Student: The target is the N-terminal domain of a resolvase from Anaerobium acetethylicum: MEEHVRICIYVRSNDRSSKLDTRLEELLEFAKQHSLKVTKCIVEIDEAGDISREGIKQLLRGLCDGEYEMILITSIDTITKCGKEIHSFLETVERYGKSLYSVGDGKKLTINSYSIS

The starting design is a 94-residue minibinder: MPSEEDYEKALEEAIEAAKEIFKELGEENIEKLKELLKKKKFKKLLKKGLSSSEEFDKAYRKVYKKYAKNSKNEDEIYVIFILVRIALKELKKQ

Predicted complex (target, then binder):
């Protein structure tokens, strides 16, 4: 039996617009092109960048429960723009033994790969 | 030009992907969404969307207003439309 990396796609937008369509399409195409198994897709319509929002709670709960092994996003700004929150989020992902991949950056995001000045 | 058979194949591909994503929705609800998307008016609109993201958006908005508003199926319907668009784009490349 062939095993594929199980992922959750996370997108956020202020409203349902063509920008959200484009982001989601890009992530779904990326997953297909790289043989990633999408087991959850979280679409969050929310203006707040606050890391405590419901979509982030769902994202982390599924990650902790082993529903998927990696989170796929366009960029970390989708999660938050606050540097301290970015570090807290990355620490949580690493504490769960999981990973976070940014298509925009073309790499996995880790505490060591993400500088805060 | 996508045929009716090509459209049906693209829809099935998109539904299969959606089943993996929305396991909690259940097989019965997935089949309801599949039947909804096969309705003649939606098929016509989605086929027009092959050349226009605006036509795709029109089809989504009609389904959203009728079936997804105030339900937990909104994201499923939205993602399925995006998956169908992706599959149809692949057919156009053939």
């Amino acid at each position: 039996m062939e095993e594929h990396v199980r992922i959750c796609i996370y997108v956020r937008s202020n409203d349902r617009s063509s920008k959200l369509d484009t982001r989601l399409e890009e992530l779904l195409e990326f997953a297909k092109q790289h043989s990633l198994k999408v087991t959850k897709c979280i679409v969050e319509i929310d203006e707040a960048g606050d890391i405590s929002r419901e979509g982030i709670k769902q994202l982390l709960r599924g990650l902790c429960d082993g529903e998927y092994e990696m989170i796929l996003i366009t960029s970390i700004d989708t999660i938050t723009k606050c540097g301290k929150e970015i570090h807290s989020f990355l620490e949580t992902v690493e504490r769960y033994g999981k990973s976070l991949y940014s298509v925009g950056d073309g790499k996995k995001l880790t505490i060591n790969s993400y500088s805060i000045s | 030009m996508p045929s009716e058979e090509d459209y049906e194949k693209a829809l099935e591909e998109a539904i299969e992907a959606a089943k993996e994503i929305f396991k909690e929705l259940g097989e019965e609800n997935i089949e309801k969404l599949k039947e909804l998307l096969k309705k003649k008016k939606f098929k016509k609109l989605l086929k027009k969307g092959l050349s226009s993201s605006e036509e795709f958006d029109k089809a989504y908005r009609k389904v959203y207003k009728k079936y997804a508003k105030n339900s937990k199926n909104e994201d499923e319907i939205y993602v399925i439309f995006i998956l169908v668009r992706i599959a149809l784009k692949e057919l156009k490349k053939q």

Where do they meet?

Tutor: A target helix presents Leu20, Leu24 and Leu28 among the acidic Asp21, Glu25 and Glu29. Nearby lie a strand carrying Cys41 and Val43 and a loop carrying Arg16. The binder faces these mainly with helix 5, flanked by helices 1 and 4. Every structure and every gain, loss or tie here is computed rather than measured.

Student: How would binding shift with E20K/E74R/I82Q?

Tutor: It would likely weaken greatly, so the parent sequence stays. Binder Glu20 and Glu74 originally form salt bridges with target Lys37 and Arg16, while Ile82 lies against Leu24 and Leu28. Reversed charges and a polar side chain plausibly suit none of these partners, but the mutant's placement is too uncertain to read new contacts.

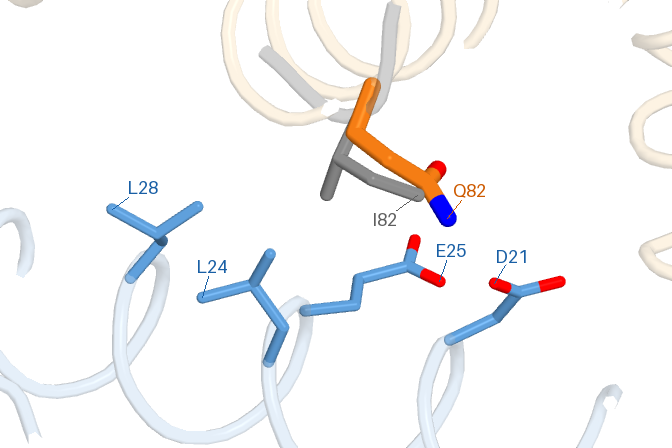
I82Q, overlaid on the earlier pose, with the old side chain gray, the new one orange, and target Asp21, Leu24, Glu25 and Leu28 blue. Throughout, dashed lines are the polar contacts of just the one model drawn; the text follows the consensus of the predictions, so the two can differ.

Student: Would you expect S53Q to destabilise the complex?

Tutor: No, it is likely stabilised. Ser53, in binder helix 4, has no lasting contact, whereas the longer Gln reaches target Ser18 and hydrogen-bonds to Asp21. That reach probably helps. Binder Lys89 also gains a salt bridge to Glu29, though Tyr60 leaves Arg16. This becomes the parent sequence.

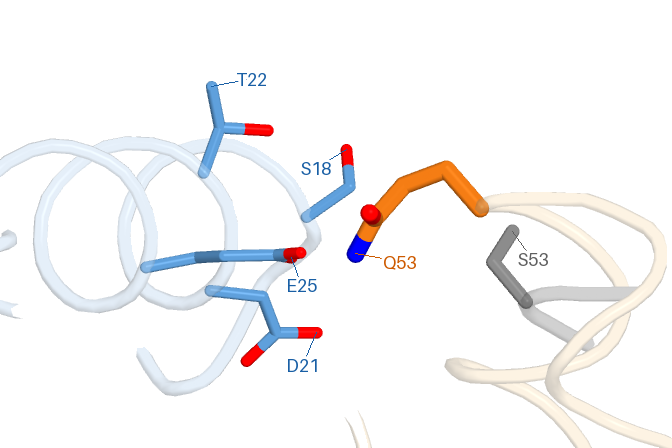
S53Q beside target Ser18, Asp21, Thr22 and Glu25.

Student: Does D57R/I86V/E90D help or hurt?

Tutor: It is predicted to help, and all three carry forward. Binder Asp57 sits unfavourably near target Asp21; Arg turns that into a salt bridge and hydrogen-bonds to the Ser17 backbone. Asp90 pairs with target Lys32, which Glu only grazed, while Val86 keeps just Glu29 of Ile's partners. Relieving the repulsion is an attractive explanation, but no mutation is isolated.

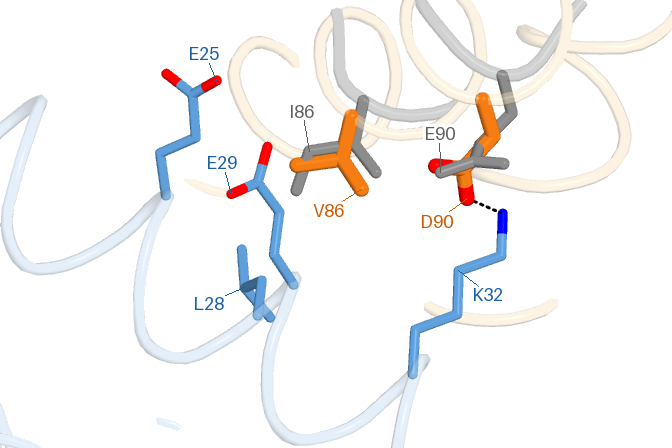
I86V and E90D beside target Glu25, Leu28, Glu29 and Lys32.

Student: What would Q53A/F56L/D75A do to binding?

Tutor: It would likely weaken sharply, so we keep the parent sequence. The binder loses both Phe56's packing on target Asp21 and Asp75's salt bridge to Arg16. Those losses may matter more than Q53A, since Gln53 only brushes the target in this parent.

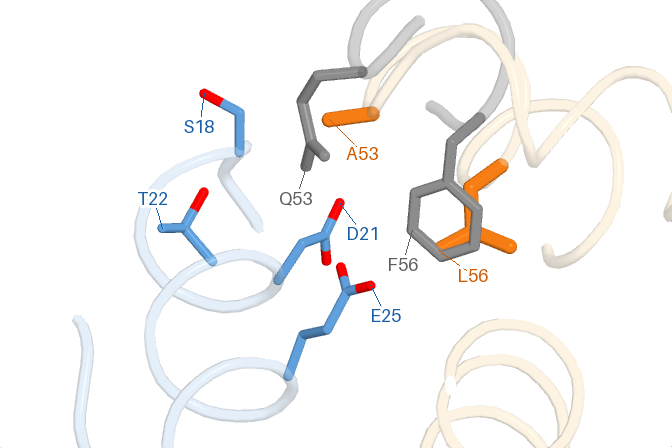
Q53A and F56L beside target Ser18, Asp21, Thr22 and Glu25.

Student: Would E35K destabilise the complex?

Tutor: Yes, it likely would, and it is dropped. Neither Glu nor Lys at this position in binder helix 2 holds a target contact, so the contacts don't explain the result.

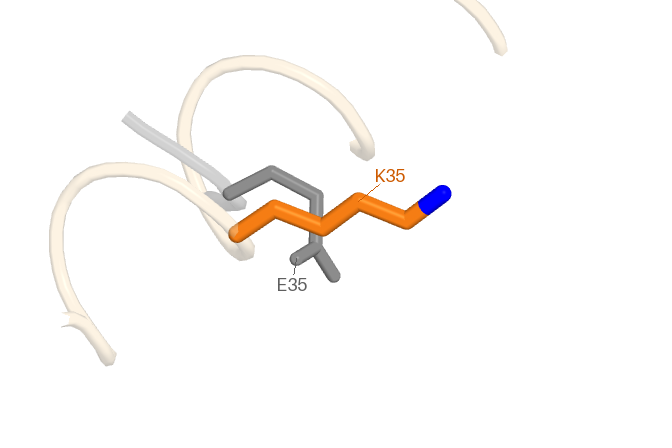
E35K, with no target residue close enough to draw.

Student: Does L33I/D75N/I82M help or hurt?

Tutor: It helps in the predictions, giving a new parent sequence. Binder Asn75 trades Asp's salt bridge for hydrogen bonds to target Arg16 and the Val43 backbone, and rests against Val43. Flexible Met82 keeps Ile's contacts with Leu24, Glu25 and Leu28 and adds Asp21. Position 33 stays out of contact. Either interface mutation could contribute.

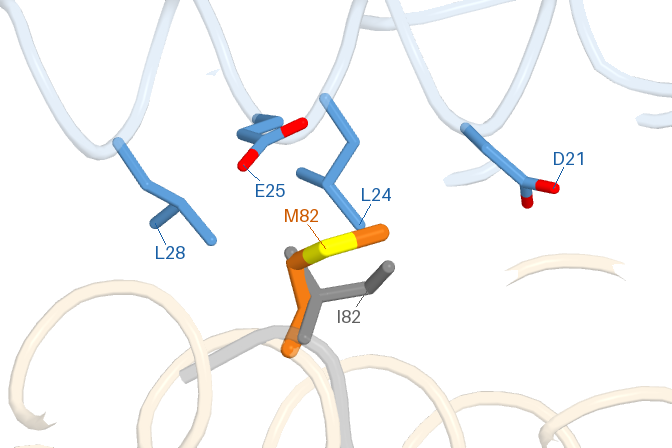
I82M beside target Asp21, Leu24, Glu25 and Leu28.

Student: How would binding shift with D6Q?

Tutor: It would probably not shift. Position 6, in binder helix 1, engages the target with neither side chain. The parent sequence stays.

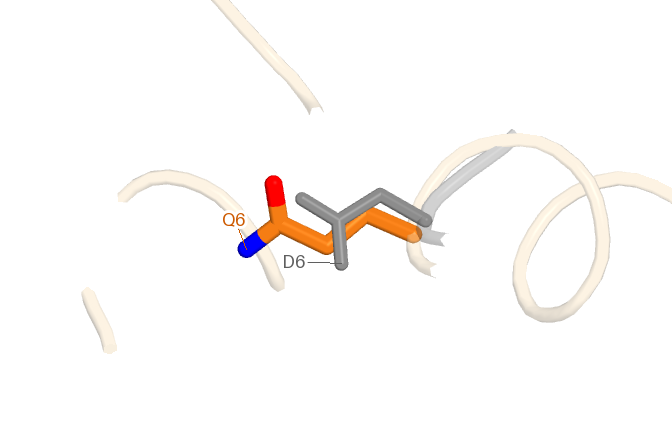
D6Q, with no target residue near enough to show.

Student: Would you expect V79I to destabilise the complex?

Tutor: No, stability likely stays about the same, and Val remains. Ile keeps Val's contact with target Cys41 and adds Val43. However, binder Asn75 stops packing on Val43, Tyr64 leaves Arg16, and Tyr78 loses its bond to the Asp21 backbone. Gains and losses may cancel.

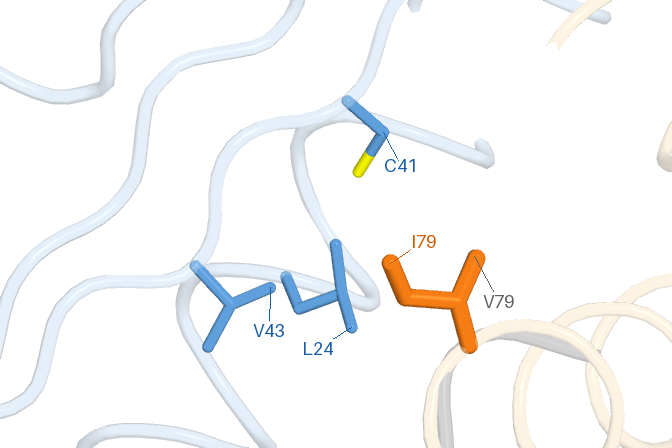
V79I beside target Leu24, Cys41 and Val43.

Student: Does I21V/Y60F/N75H help or hurt?

Tutor: It is predicted to hurt and is discarded. Binder Val21 retains Ile's partners, Val38, Lys40 and Cys41, while Phe60 loses Tyr's faint touch on Arg16. His75 bonds to the target's Cys41 backbone instead of Arg16 and the Val43 backbone, possibly a poorer arrangement.

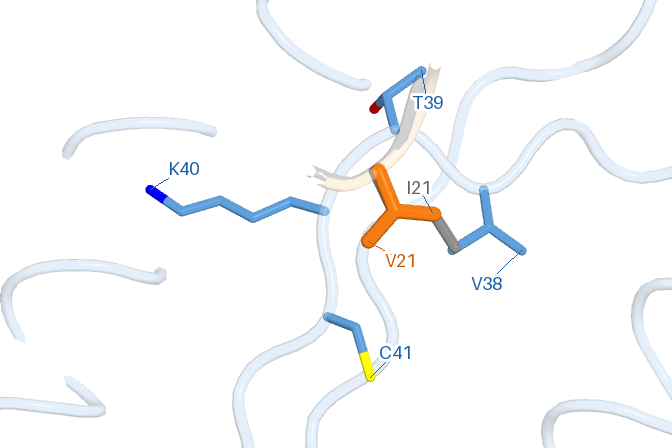
I21V beside target Val38, Thr39, Lys40 and Cys41.

Student: How would binding respond to I21D/Y78W/L83V?

Tutor: It would likely weaken greatly, so none is kept. Binder Asp21 bonds to the target's Cys41 backbone but gives up Ile's packing, and a charge probably suits that partly nonpolar patch badly. Trp78 keeps most of Tyr's contacts but loses the bond to the target's Asp21 backbone. Val83 still touches Leu28, though binder Met82 no longer does.

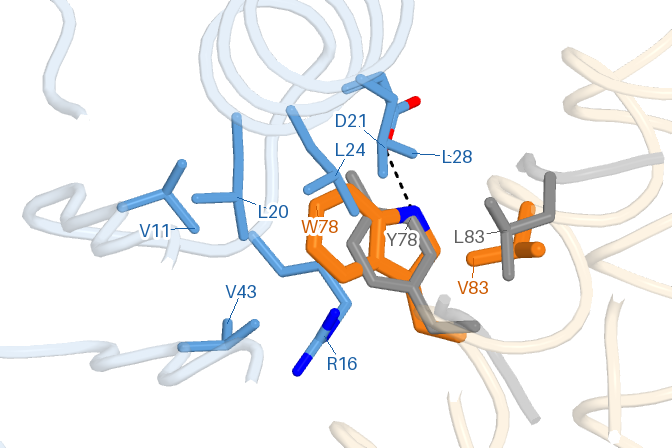
Y78W and L83V with target residues including Leu20, Asp21, Leu24, Leu28 and Val43.

Student: Would R61Y destabilise the complex?

Tutor: No, stability is likely about unchanged, and we retain Arg. Neither residue at this helix 4 position holds on to the target. Binder Arg57 regains a bond to the Ser17 backbone, without evident benefit.

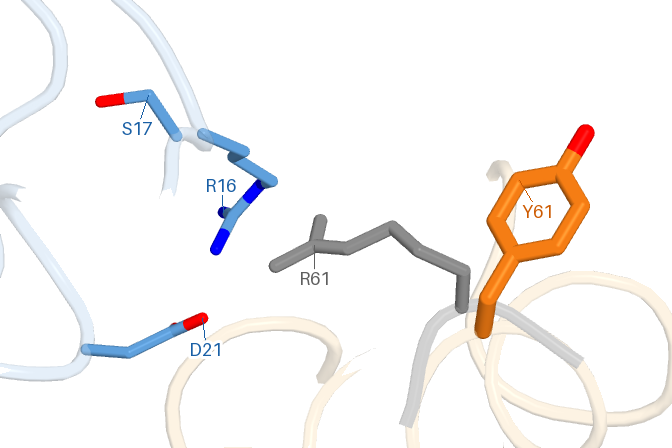
R61Y near target Arg16, Ser17 and Asp21.

Student: Does Y64N/E74D/M82V help or hurt?

Tutor: It likely hurts, so the parent sequence stands. Binder Tyr64 and Glu74 both lie against target Arg16; Asn loses contact, and Asp keeps only the salt bridge. Val82 no longer reaches Asp21. All three side chains shrink, so thinner packing is a plausible cause.

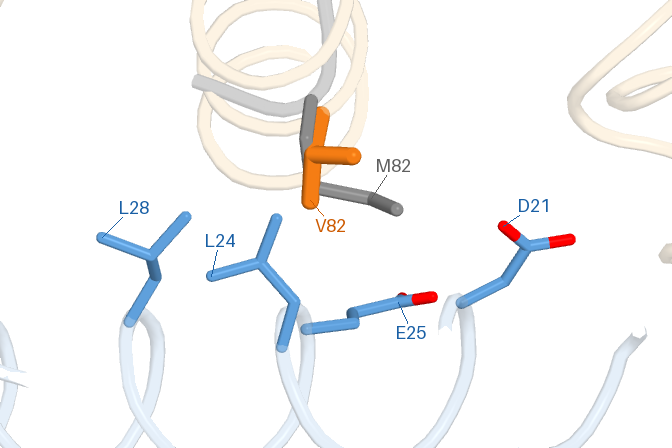
M82V beside target Asp21, Leu24, Glu25 and Leu28.

Student: How would binding shift with E13N/M82L/V86Y?

Tutor: It would likely weaken substantially, and the mutant is set aside. Binder Asn13 loses Glu's salt bridge to target Lys32. Leu82 lets go of Glu25 and Leu28, and Tyr86, though bonded to Glu29, also leaves Leu28. Uncovering that hydrophobic target residue may be costly.

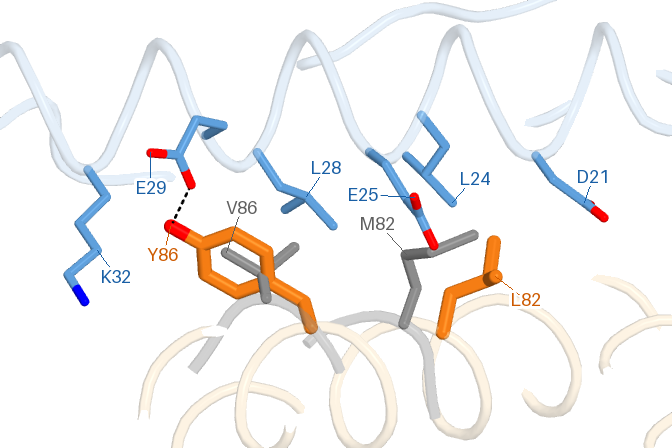
M82L and V86Y beside target Asp21, Leu24, Glu25, Leu28, Glu29 and Lys32.

Student: Would you expect Q53K/F56N/Y78K to destabilise the complex?

Tutor: Yes, it is likely destabilised, so nothing carries forward. Binder Lys78 pairs with target Asp21, but sits near the like-charged Arg16 and abandons Tyr's packing on Leu20, Leu24 and Val43. Lys53 loses Gln's hydrogen bond to Glu25, and Asn56 loses Phe's contact with Asp21. Binder Tyr60 picks up both acids, apparently without making up the difference.

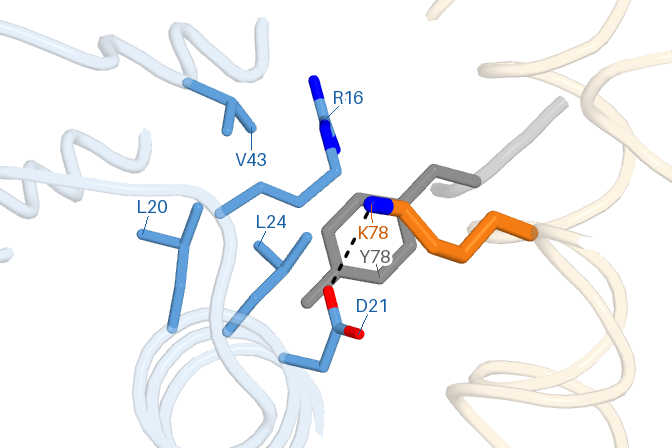
Y78K beside target Arg16, Leu20, Asp21, Leu24 and Val43.

Student: Does E13D/I21Y/F56Y help or hurt?

Tutor: Probably neither, and the parent sequence stays. Binder Tyr21 keeps target Val38 and Cys41, swaps Lys40 for Leu28, and forms a backbone-to-backbone hydrogen bond with Cys41. Against that, the salt bridges to Lys32 from position 13 and to Lys37 from Glu20 disappear, and Tyr56 only grazes Asp21. These effects may offset each other.

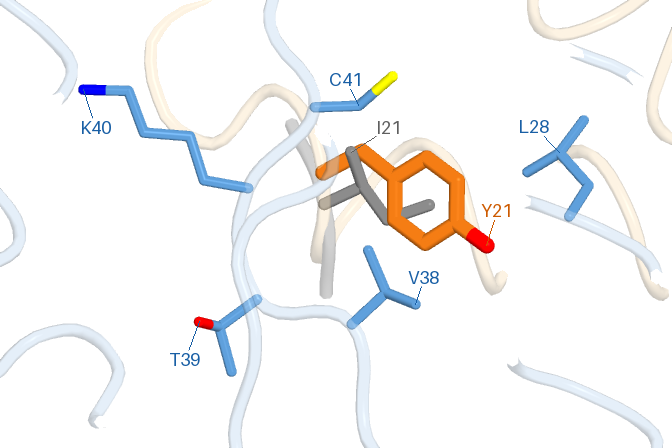
I21Y beside target Leu28, Val38, Thr39, Lys40 and Cys41.

Student: How would binding shift with R61E/N75Q/R85K?

Tutor: It would probably strengthen, and all three are adopted. Binder Gln75 keeps Asn's packing and backbone bond at target Val43 but drops Arg16. Lys85 preserves Arg's salt bridge with Glu25. Glu61 only skims Arg16, though an acid may suit that neighbour better than another Arg. The contacts don't clearly explain the gain.

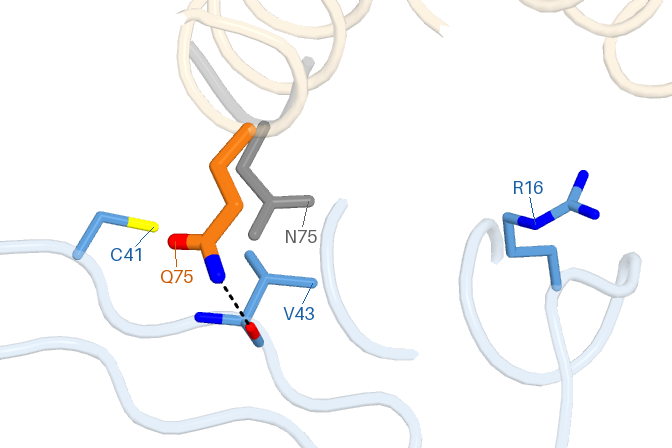
N75Q beside target Arg16, Cys41 and Val43.

Student: Which design is best overall?

Tutor: That one, which is predicted to bind far better than the start, with a confidently modelled interface: MPSEEDYEKALEEAIEAAKEIFKELGEENIEKIKELLKKKKFKKLLKKGLSSQEEFRKAYEKVYKKYAKNSKNEQEIYVIFMLVKVALKDLKKQ

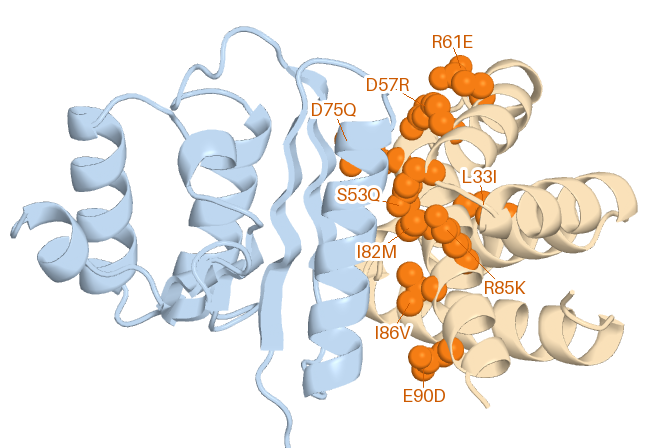
The final complex, with the target pale blue, the binder pale orange, and side chains that differ from the start as orange spheres.

Student: So what does this target want from a binder?

Tutor: The predictions favor a hydrophobic centre on helix 5. Binder Tyr78 covers target Leu20, Leu24 and Val43 while hydrogen-bonding to Asp21, and Met82, Leu83 and Val86 cover Leu28. Along the strand, they favor Val or Ile at binder position 79, a sizeable residue such as Ile or Tyr at 21, and an amide at 75 that bonds to the Val43 backbone.

Around that centre, they favor complementary polar groups. Binder Arg57, Lys85 and Lys89 meet the target's acids, and Gln53 bonds to Glu25. Binder Glu13, Glu20 and Asp90 meet Lys32 and Lys37, while Phe56 and Tyr64 rest on Asp21 and Arg16.

Avoid like charges across the interface, charged replacements at binder positions 21 and 78, and mutations that uncover target Leu28. Most of these lessons come from combined mutations, so they are firmer as a pattern than for any single residue.